# Fitting an antibody to a DUF6894 domain

The target, a DUF6894 domain-containing protein from Phyllobacterium, presents strands bearing hydrophobic side chains beside a helix rich in acidic ones. A binder has to cover greasy surface while finding partners for nearby charges and backbone groups.

Target: MPLFRFVFDEGEGLDAITPIAFPDHEAAIDAAHKAAKESLIDAVIEGYDPTTWVVRIYNEPGELLKTIFVSDLLRTKTE

Starting antibody Fv: VH: QVQLQQSGPGLVKPSGTLSLTCAVSGASISRHNLWSWVRQSPGRGLEWIGGILSRGITQYSPSLKSRVTMSVDQPKNQFSLHLTSVTAADTAVYYCAREDSYIDYWGQGTLVTVSS VL: DIQLTQSPSSLSVSVGDRVTITCRASQAIHDDLAWYQQKPGKAPKLLLYAADTLQSGVPSRFSGSGSGTDFTLTISSLQPEDFATYYCQHEGLPAFFGGGTKVEIK

Structure prediction before any mutation:
């Protein structure tokens, strides 16, 4: 299974976690969305402002696959 | 200073469930680290069982995935291991651990024996 | 899944010897490899991470090298306290260990 890297940018520096194996990049992106949601919940509980927080997903060679903006999880779905 | 204190029974009957808890002091388990379980038996050396991140990212060893679950009790600052349908092959010293790409803190170890 | 193969499985050596232990990954993992020392009855202790970076408090006679698939732990002049079992571990998930290398007194 290919390896992916997640980088959490939560305003106090970058928090890169160890490479994680997923079946494909779609599965890795799904996990990153879940992680962004957990970061938002933790920010609300702890009183942080998450409007600038992002989660970035890279493949094994280091290419950026996706940037998830935590603020996008706060948007009203009016479309 | 971070300390990991393990608890749980050291004897489990065959086909039963192995359950261990790791209490964390000196750090919060809710963010930034991977919390894992490792076991060691004479026939297998060190075996990584699985781990969880406070951000909901989890992974288990493929060989144990069908029998293992891990959980976090955030108010108590604890995380737990459950391994079902145990056999004599699951007899080992179990360690909880904190990882930051590598394991930087280990629990004291718990010998769990699977025997009648 | 990434498999780590350590060699040799055991060594008989004398104080002062240069010791070389290898770890081979089943696929390239960059420098995402850690080395641990374990003495009987104790939890393992981190020696090196990122293949070649020495953990604080670890003697300089320990060194690491490699990237990609082939990694080496070297003890330049073995001391009496270095008789132990050594493990490599992948610094990614799943965080599998190598099978270990037991370093024994000759």
């Amino acid at each position: 299974m290919p390896l992916f890297r997640f980088v959490f940018d939560e305003g106090e520096g970058l928090d890169a976690i160890t490479p994680i194996a997923f079946p494909d990049h779609e599965a890795a992106i799904d996990a990153a969305h879940k992680a962004a949601k957990e970061s938002l919940i933790d920010a609300v509980i702890e009183g942080y402002d998450p409007t600038t927080w992002v989660v970035r997903i890279y493949n094994e060679p280091g290419e950026l696959l996706k940037t998830i903006f935590v603020s996008d999880l706060l948007r009203t779905k009016t479309e | 200073q971070v300390q990991l204190q393990q608890s749980g029974p050291g004897l489990v009957k065959p086909s039963g469930t192995l359950s261990l808890t790791c209490a964390v002091s000196g750090a919060s388990i809710s963010r930034h680290n991977l919390w894992s379980w490792v076991r060691q038996s004479p026939g297998r050396g060190l075996e990584w069982i699985g781990g969880i991140l406070s951000r909901g990212i989890t992974q288990y060893s493929p060989s144990l995935k069908s029998r293992v679950t891990m959980s976090v009790d955030q108010p108590k600052n604890q995380f737990s291991l459950h391994l079902t349908s145990v056999t004599a092959a699951d007899t080992a010293v179990y360690y909880c651990a904190r990882e930051d790409s590598y394991i930087d803190y280990w629990g004291q170890g718990t010998l769990v024996t699977v025997s009648s | 899944d990434i498999q780590l193969t350590q060699s040799p499985s055991s060594l008989s050596v004398s104080v002062g010897d240069r010791v070389t232990i290898t770890c081979r990954a089943s696929q390239a993992i960059h420098d995402d490899l850690a080395w641990y020392q374990q003495k009987p009855g104790k939890a393992p202790k981190l020696l090196l991470y990122a293949a070649d970076t020495l953990q604080s408090g670890v003697p300089s006679r320990f060194s690491g090298s490699g990237s990609g698939t082939d990694f080496t732990l070297t003890i330049s002049s073995l001391q009496p306290e270095d008789f132990a079992t050594y493990y490599c571990q992948h610094e990614g998930l799943p965080a599998f260990f190598g099978g270990g290398t037991k370093v024994e007194i000759k």

All structures and binding outcomes here are computer predictions, not measurements. H: and L: mark the antibody's heavy and light chains, each numbered sequentially, and unprefixed residues belong to the target. Each variant is built on and compared with the template, the best design so far.

## 1. H:I57→H

Problem: Does H:I57→H loosen the predicted hold on the target?

Solution: Yes, the modelled hold is reduced. In the template, H:I57 of CDR-H2 rests against F6, I20 and A35. A polar imidazole probably suits this hydrophobic patch less well, although the variant has no reliable pose to confirm it.

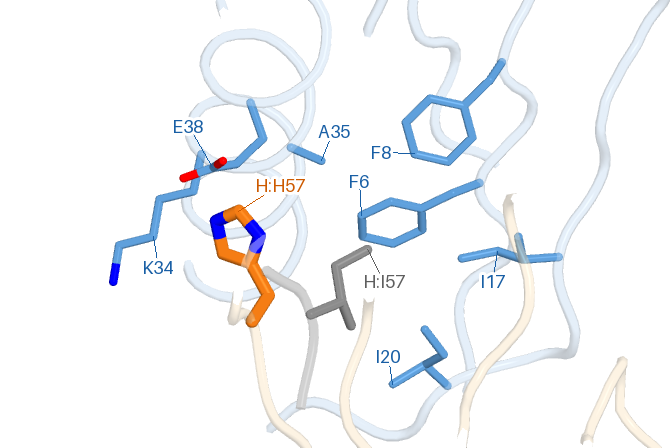
H:I57→H overlaid on the template's pose near F6, I20 and A35, with the old side chain gray, the new one orange and target residues blue. Throughout, dashed lines are the polar contacts of just the one model drawn; some don't hold up in repeat predictions, and the text doesn't count them.

## 2. H:S30→D

Problem: Is the H:S30→D variant predicted to bind more strongly than the template?

Solution: No, more weakly. H:S30 in CDR-H1 grazes D42, so aspartate may bring like charges together at the acidic helix. Its actual placement is uncertain.

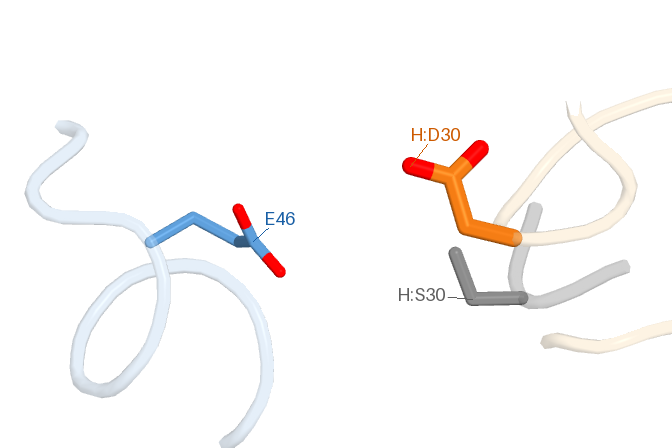
H:S30→D shown with E46.

## 3. H:S30→T, H:I57→T and L:E91→L

Problem: Keep or cut H:S30→T with H:I57→T and L:E91→L?

Solution: Cut; predicted binding worsens. Threonine offers less hydrocarbon to the patch under H:I57. L:E91 in CDR-L3 bonds to T18 through its backbone, which leucine could also do, and H:S30 has only its faint contact with D42. With no dependable pose, the blame cannot be divided.

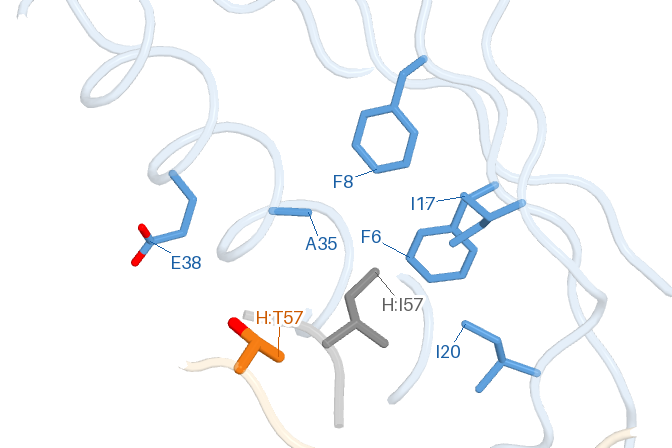
H:I57→T overlaid on the template's pose near F6, I20 and A35.

## 4. H:R55→S

Problem: Does H:R55→S compromise predicted recognition?

Solution: Yes, modelled recognition suffers. H:R55 in CDR-H2 lies against F8, forms a salt bridge with E10 and hydrogen-bonds to S39. The variant cannot be placed with confidence, but serine plausibly lacks both the reach and the charge for this acidic region.

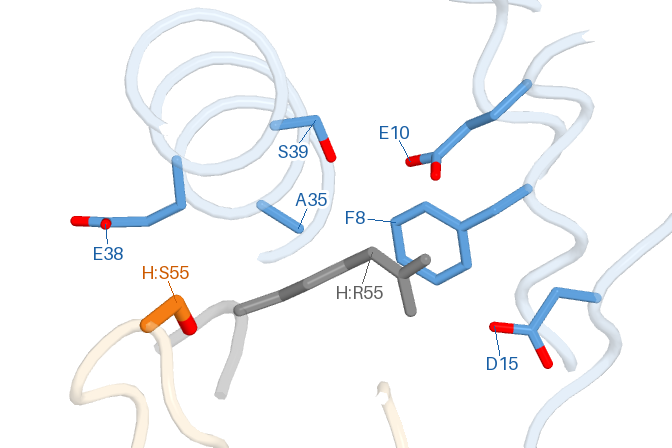
H:R55→S overlaid on the template's pose near F8, E10 and S39.

## 5. H:I57→V, L:D32→Q and L:L93→P

Problem: Assume H:I57→V, L:D32→Q and L:L93→P are introduced. Is binding predicted to drop?

Solution: Yes, it is predicted to drop. In the template, L:L93 of CDR-L3 contacts T18 and I20 and pairs its backbone with those of P19 and A21. Proline has no amide hydrogen to offer that pairing. Valine also shortens H:I57, and glutamine removes the charge that L:D32 presents to R5. Any of these could matter, and the pose is unresolved.

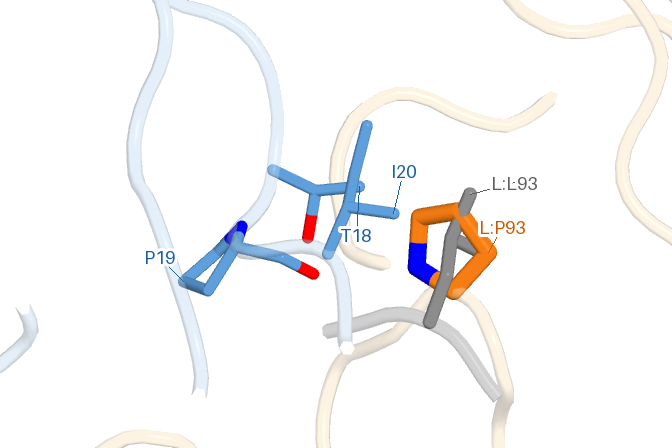
L:L93→P overlaid on the template's pose near T18, P19 and I20.

## 6. H:G56→P, H:I57→V and L:L93→F

Problem: With H:G56→P, H:I57→V and L:L93→F, would you expect a stronger or weaker binder?

Solution: Weaker, by prediction. H:G56 only brushes E38, but proline could constrain CDR-H2 just where valine trims its hydrophobic contact. Phenylalanine adds bulk beside T18 and I20. No trustworthy pose emerges to distinguish these effects.

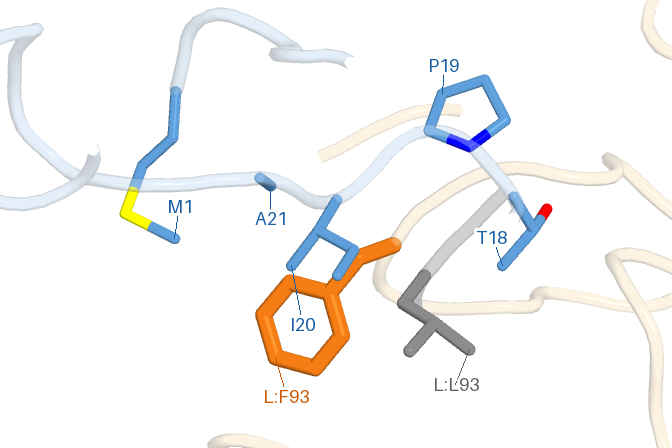
L:L93→F overlaid on the template's pose near T18, P19, I20 and A21.

## 7. L:D32→Q

Problem: Does L:D32→Q alone reduce the modelled hold?

Solution: Yes, the predicted grip weakens. L:D32 in CDR-L1 forms a salt bridge with R5, which neutral glutamine cannot reproduce. The new pose is uncertain, but this isolated edit suggests that the charge pair matters.

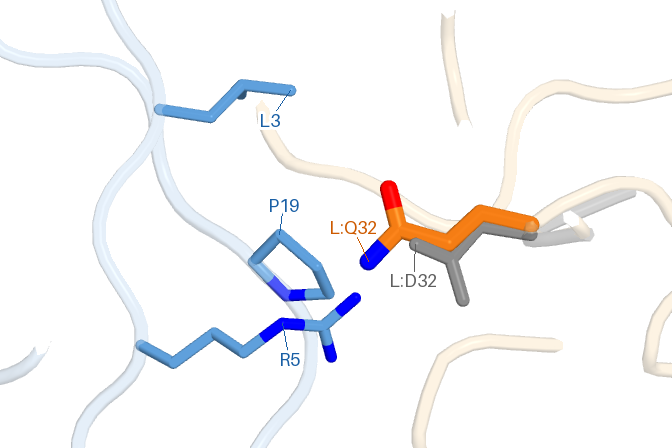
L:D32→Q overlaid on the template's pose near L3, R5 and P19.

## 8. H:I29→R

Problem: Is H:I29→R expected to make a stronger binder?

Solution: Yes, a far stronger one in the prediction. H:I29 in CDR-H1 has no steady target contact, whereas arginine hydrogen-bonds to Y48. Across the interface, L:I2 gains contact with L3, and L:D32 with P19. These distant gains suggest that the whole antibody settles differently, so the new bond may be only part of the reason. This variant becomes the template.

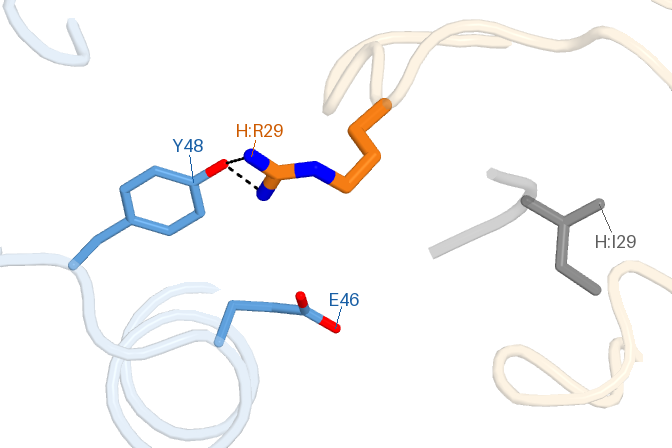
H:I29→R near E46 and Y48, with the earlier binder overlaid on the new pose.

## 9. H:N33→V and H:L34→I

Problem: What is the call on H:N33→V with H:L34→I: keep, cut or indifferent?

Solution: Keep; predicted binding improves. Neither original CDR-H1 residue touches the target steadily, and afterwards only H:I34 grazes T18. H:R55 leaves F8 and E10 and bonds to E38 through its own backbone, while H:I57 trades A35 for A31. The two β-branched side chains may act indirectly by reshaping the loops. Both enter the template.

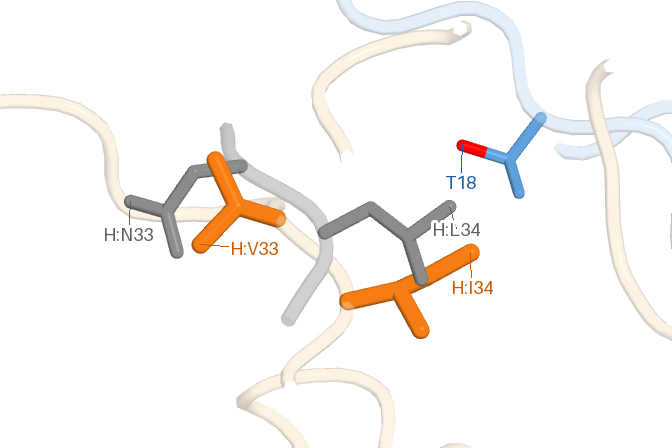
H:L34→I and H:N33→V shown with T18.

## 10. H:R29→S and H:R55→K

Problem: Do H:R29→S and H:R55→K compromise modelled recognition?

Solution: No, predicted recognition is about the same. By now H:R29 merely skims G13, and serine makes no steady contact, so the earlier bond to Y48 seems dispensable. H:K55 keeps the positive charge and the backbone bond to E38 but loses the packing against it, while H:L53 gains F8. The template stays unchanged.

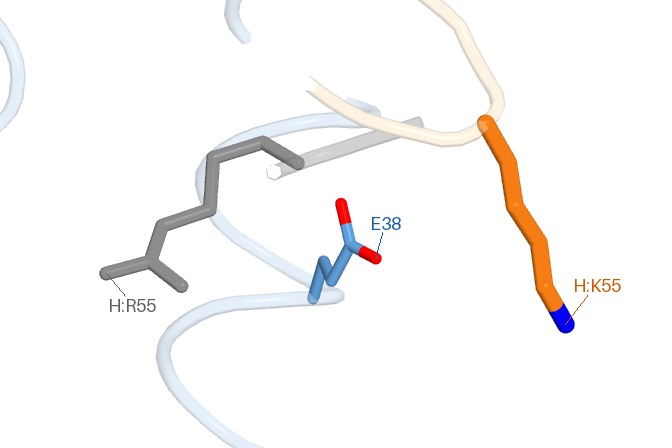
H:R55→K near E38, with the earlier binder overlaid on the new pose.

## 11. L:G92→S

Problem: Suppose L:G92→S is introduced. Is binding predicted to fall?

Solution: Yes, it is predicted to fall. The CDR-L3 glycine lightly touches P19. With serine, the backbones of L:S92, L:E91 and H:D100 all bond to T18, but L:I2 loses L3. Extra hydrogen bonds are no guarantee of improvement, and glycine may allow a better loop shape.

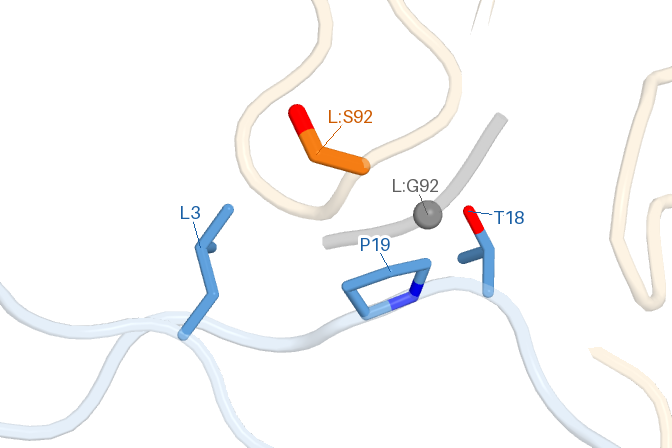
L:G92→S shown with L3, T18 and P19.

## 12. H:R29→I and L:E91→I

Problem: Would H:R29→I with L:E91→I give a stronger or weaker predicted binder?

Solution: A weaker one. H:I29 loses the faint G13 contact, while L:I91 packs against T18 where glutamate only grazed P19. H:H32 gains a hydrogen bond to S39, and H:R55 swaps its backbone bond to E38 for a salt bridge. However, H:R31 loses W53 and L:I2 loses L3. Undoing the edit from variant 8 is a plausible cause, though it is not isolated here.

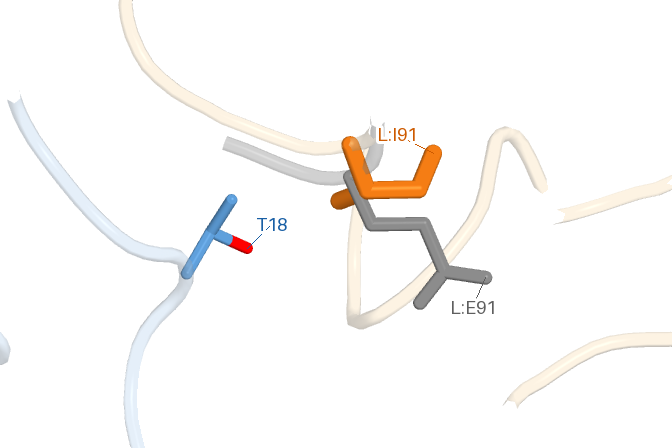
L:E91→I shown with T18.

## 13. H:Q59→N and L:L93→F

Problem: Do H:Q59→N and L:L93→F weaken the predicted hold?

Solution: Yes, the modelled hold is reduced. H:Q59 in CDR-H2 hydrogen-bonds to the backbone of A21, whereas asparagine, one methylene shorter, only brushes I20 and A21. L:F93 preserves leucine's backbone pairing and I20 contact. L:E91 and L:G92 gain backbone bonds to T18, and H:R31 loses W53. The shortened amide is a likely culprit, but phenylalanine may contribute.

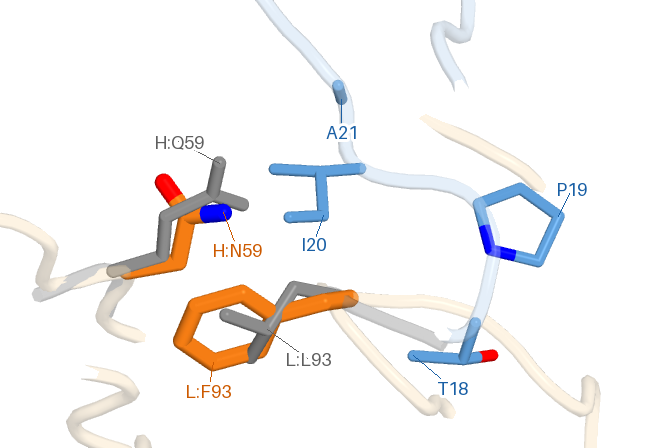
L:L93→F and H:Q59→N shown with T18, P19, I20 and A21.

## 14. H:G56→T, H:E99→Q and L:E91→Q

Problem: Is the variant with H:G56→T, H:E99→Q and L:E91→Q predicted to bind more strongly?

Solution: Yes, more strongly. H:T56 packs against K34 and E38 on the helix, replacing glycine's backbone bond to E38. H:S54 gains A35, H:H32 bonds to S39, and H:R55 exchanges its backbone bond to E38 for a salt bridge.

The glutamines change no contacts of their own: H:Q99 in CDR-H3 has no steady partner, and L:Q91 still grazes P19. Removing two negative charges may nonetheless help against an acidic target. The credit cannot be separated, and all three edits join the template.

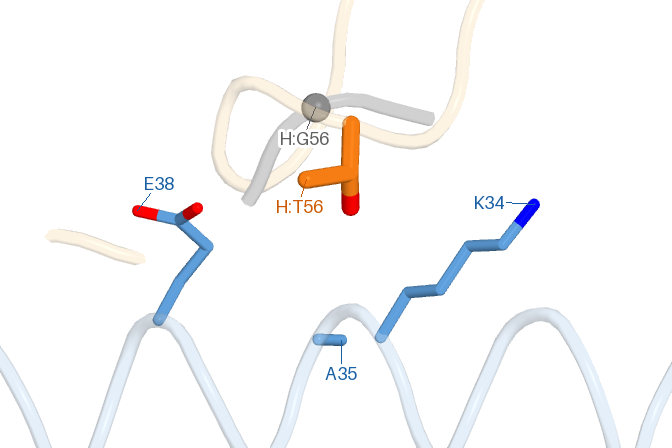
H:G56→T shown with K34, A35 and E38.

## 15. H:R31→W, L:L93→S and L:P94→L

Problem: Should H:R31→W with L:L93→S and L:P94→L be kept or cut?

Solution: Cut; predicted binding is far worse. H:R31 in CDR-H1 forms salt bridges with E10 and E46 and lies against D42 and W53. Tryptophan spreads over S39, D42, A43, E46, Y48 and W53 but balances no charge.

L:S93 loses the backbone pairing with P19 and A21 and the firm I20 contact, while L:L94 loses proline's light touch on A21. H:H32 also parts from S39, H:T56 from K34, and L:I2 from L3. Disturbing two anchors at once may explain the size of the drop.

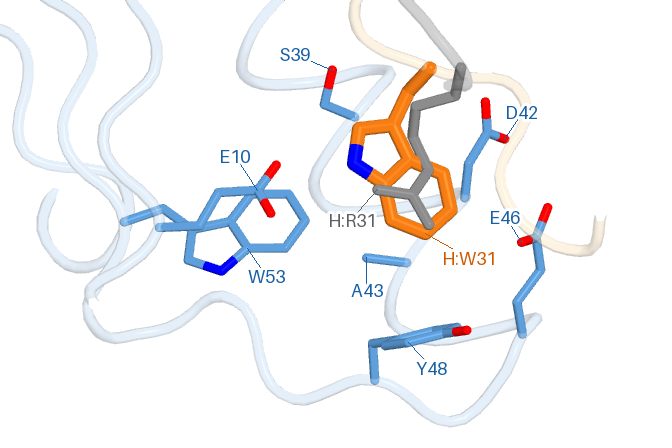
H:R31→W shown with E10, D42, E46, Y48 and W53.

## 16. H:T56→N and H:D100→E

Problem: Do H:T56→N and H:D100→E compromise predicted recognition?

Solution: Yes, it is compromised in the model. Asparagine hydrogen-bonds to E38 but gives up threonine's packing on K34 and E38. H:E100 in CDR-H3 just reaches T18, where aspartate had no steady contact. H:H32, H:L53 and H:S101 gain D15, I17 and T18 respectively, while H:S54 loses A35, H:I57 loses I20 and L:H90 loses L3. The lost packing may outweigh these gains, though either edit could be responsible.

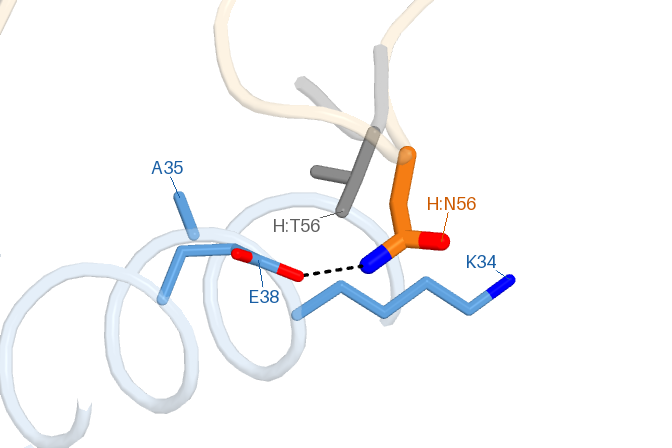
H:T56→N shown with K34, A35 and E38.

## The resulting design

Variant 14 is the best overall, carrying H:I29→R, H:N33→V, H:L34→I, H:G56→T, H:E99→Q and L:E91→Q. It is predicted to bind far better than the start, with moderate confidence in the modelled interface.

Final antibody Fv: VH: QVQLQQSGPGLVKPSGTLSLTCAVSGASRSRHVIWSWVRQSPGRGLEWIGGILSRTITQYSPSLKSRVTMSVDQPKNQFSLHLTSVTAADTAVYYCARQDSYIDYWGQGTLVTVSS VL: DIQLTQSPSSLSVSVGDRVTITCRASQAIHDDLAWYQQKPGKAPKLLLYAADTLQSGVPSRFSGSGSGTDFTLTISSLQPEDFATYYCQHQGLPAFFGGGTKVEIK

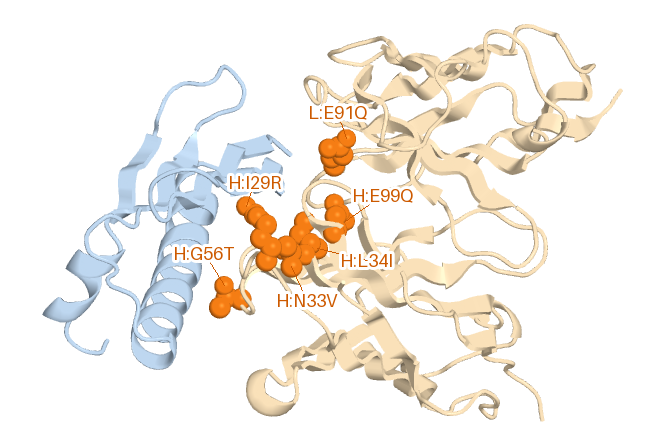
The final complex, with the target pale blue, the binder pale orange and side chains that differ from the start as orange spheres.

## What this target wants

The predictions favor positive charge facing the acidic helix and its neighboring loop. H:R31 pairs with E10 and E46, and H:R55 with E38 and D42, while H:H32 bonds to E10 and S39. Lysine at H:55 appears tolerable in the one pairing tried. At H:29, arginine is favored over isoleucine, although serine may also serve.

On the strands, the models favor hydrophobic cover: H:L53 on F8, T18 and I20, H:I57 on F6, I20 and A31, and L:I2, L:I29 and L:H90 around L3. L:L93 should keep its backbone paired with P19 and A21, and H:Q59 its reach to A21. Acidic L:D32 suits R5, and L:H30 bonds to E60. Threonine at H:56, valine and isoleucine at H:33 and H:34, and glutamine at H:99 and L:91 are supported only in their combinations.

The predictions argue against aspartate at H:30, serine at H:55 or L:92, a polar residue at H:57, and loss of the charge at L:32. Replacing H:R31 or L:L93 also looks risky, though each was tested only alongside other edits.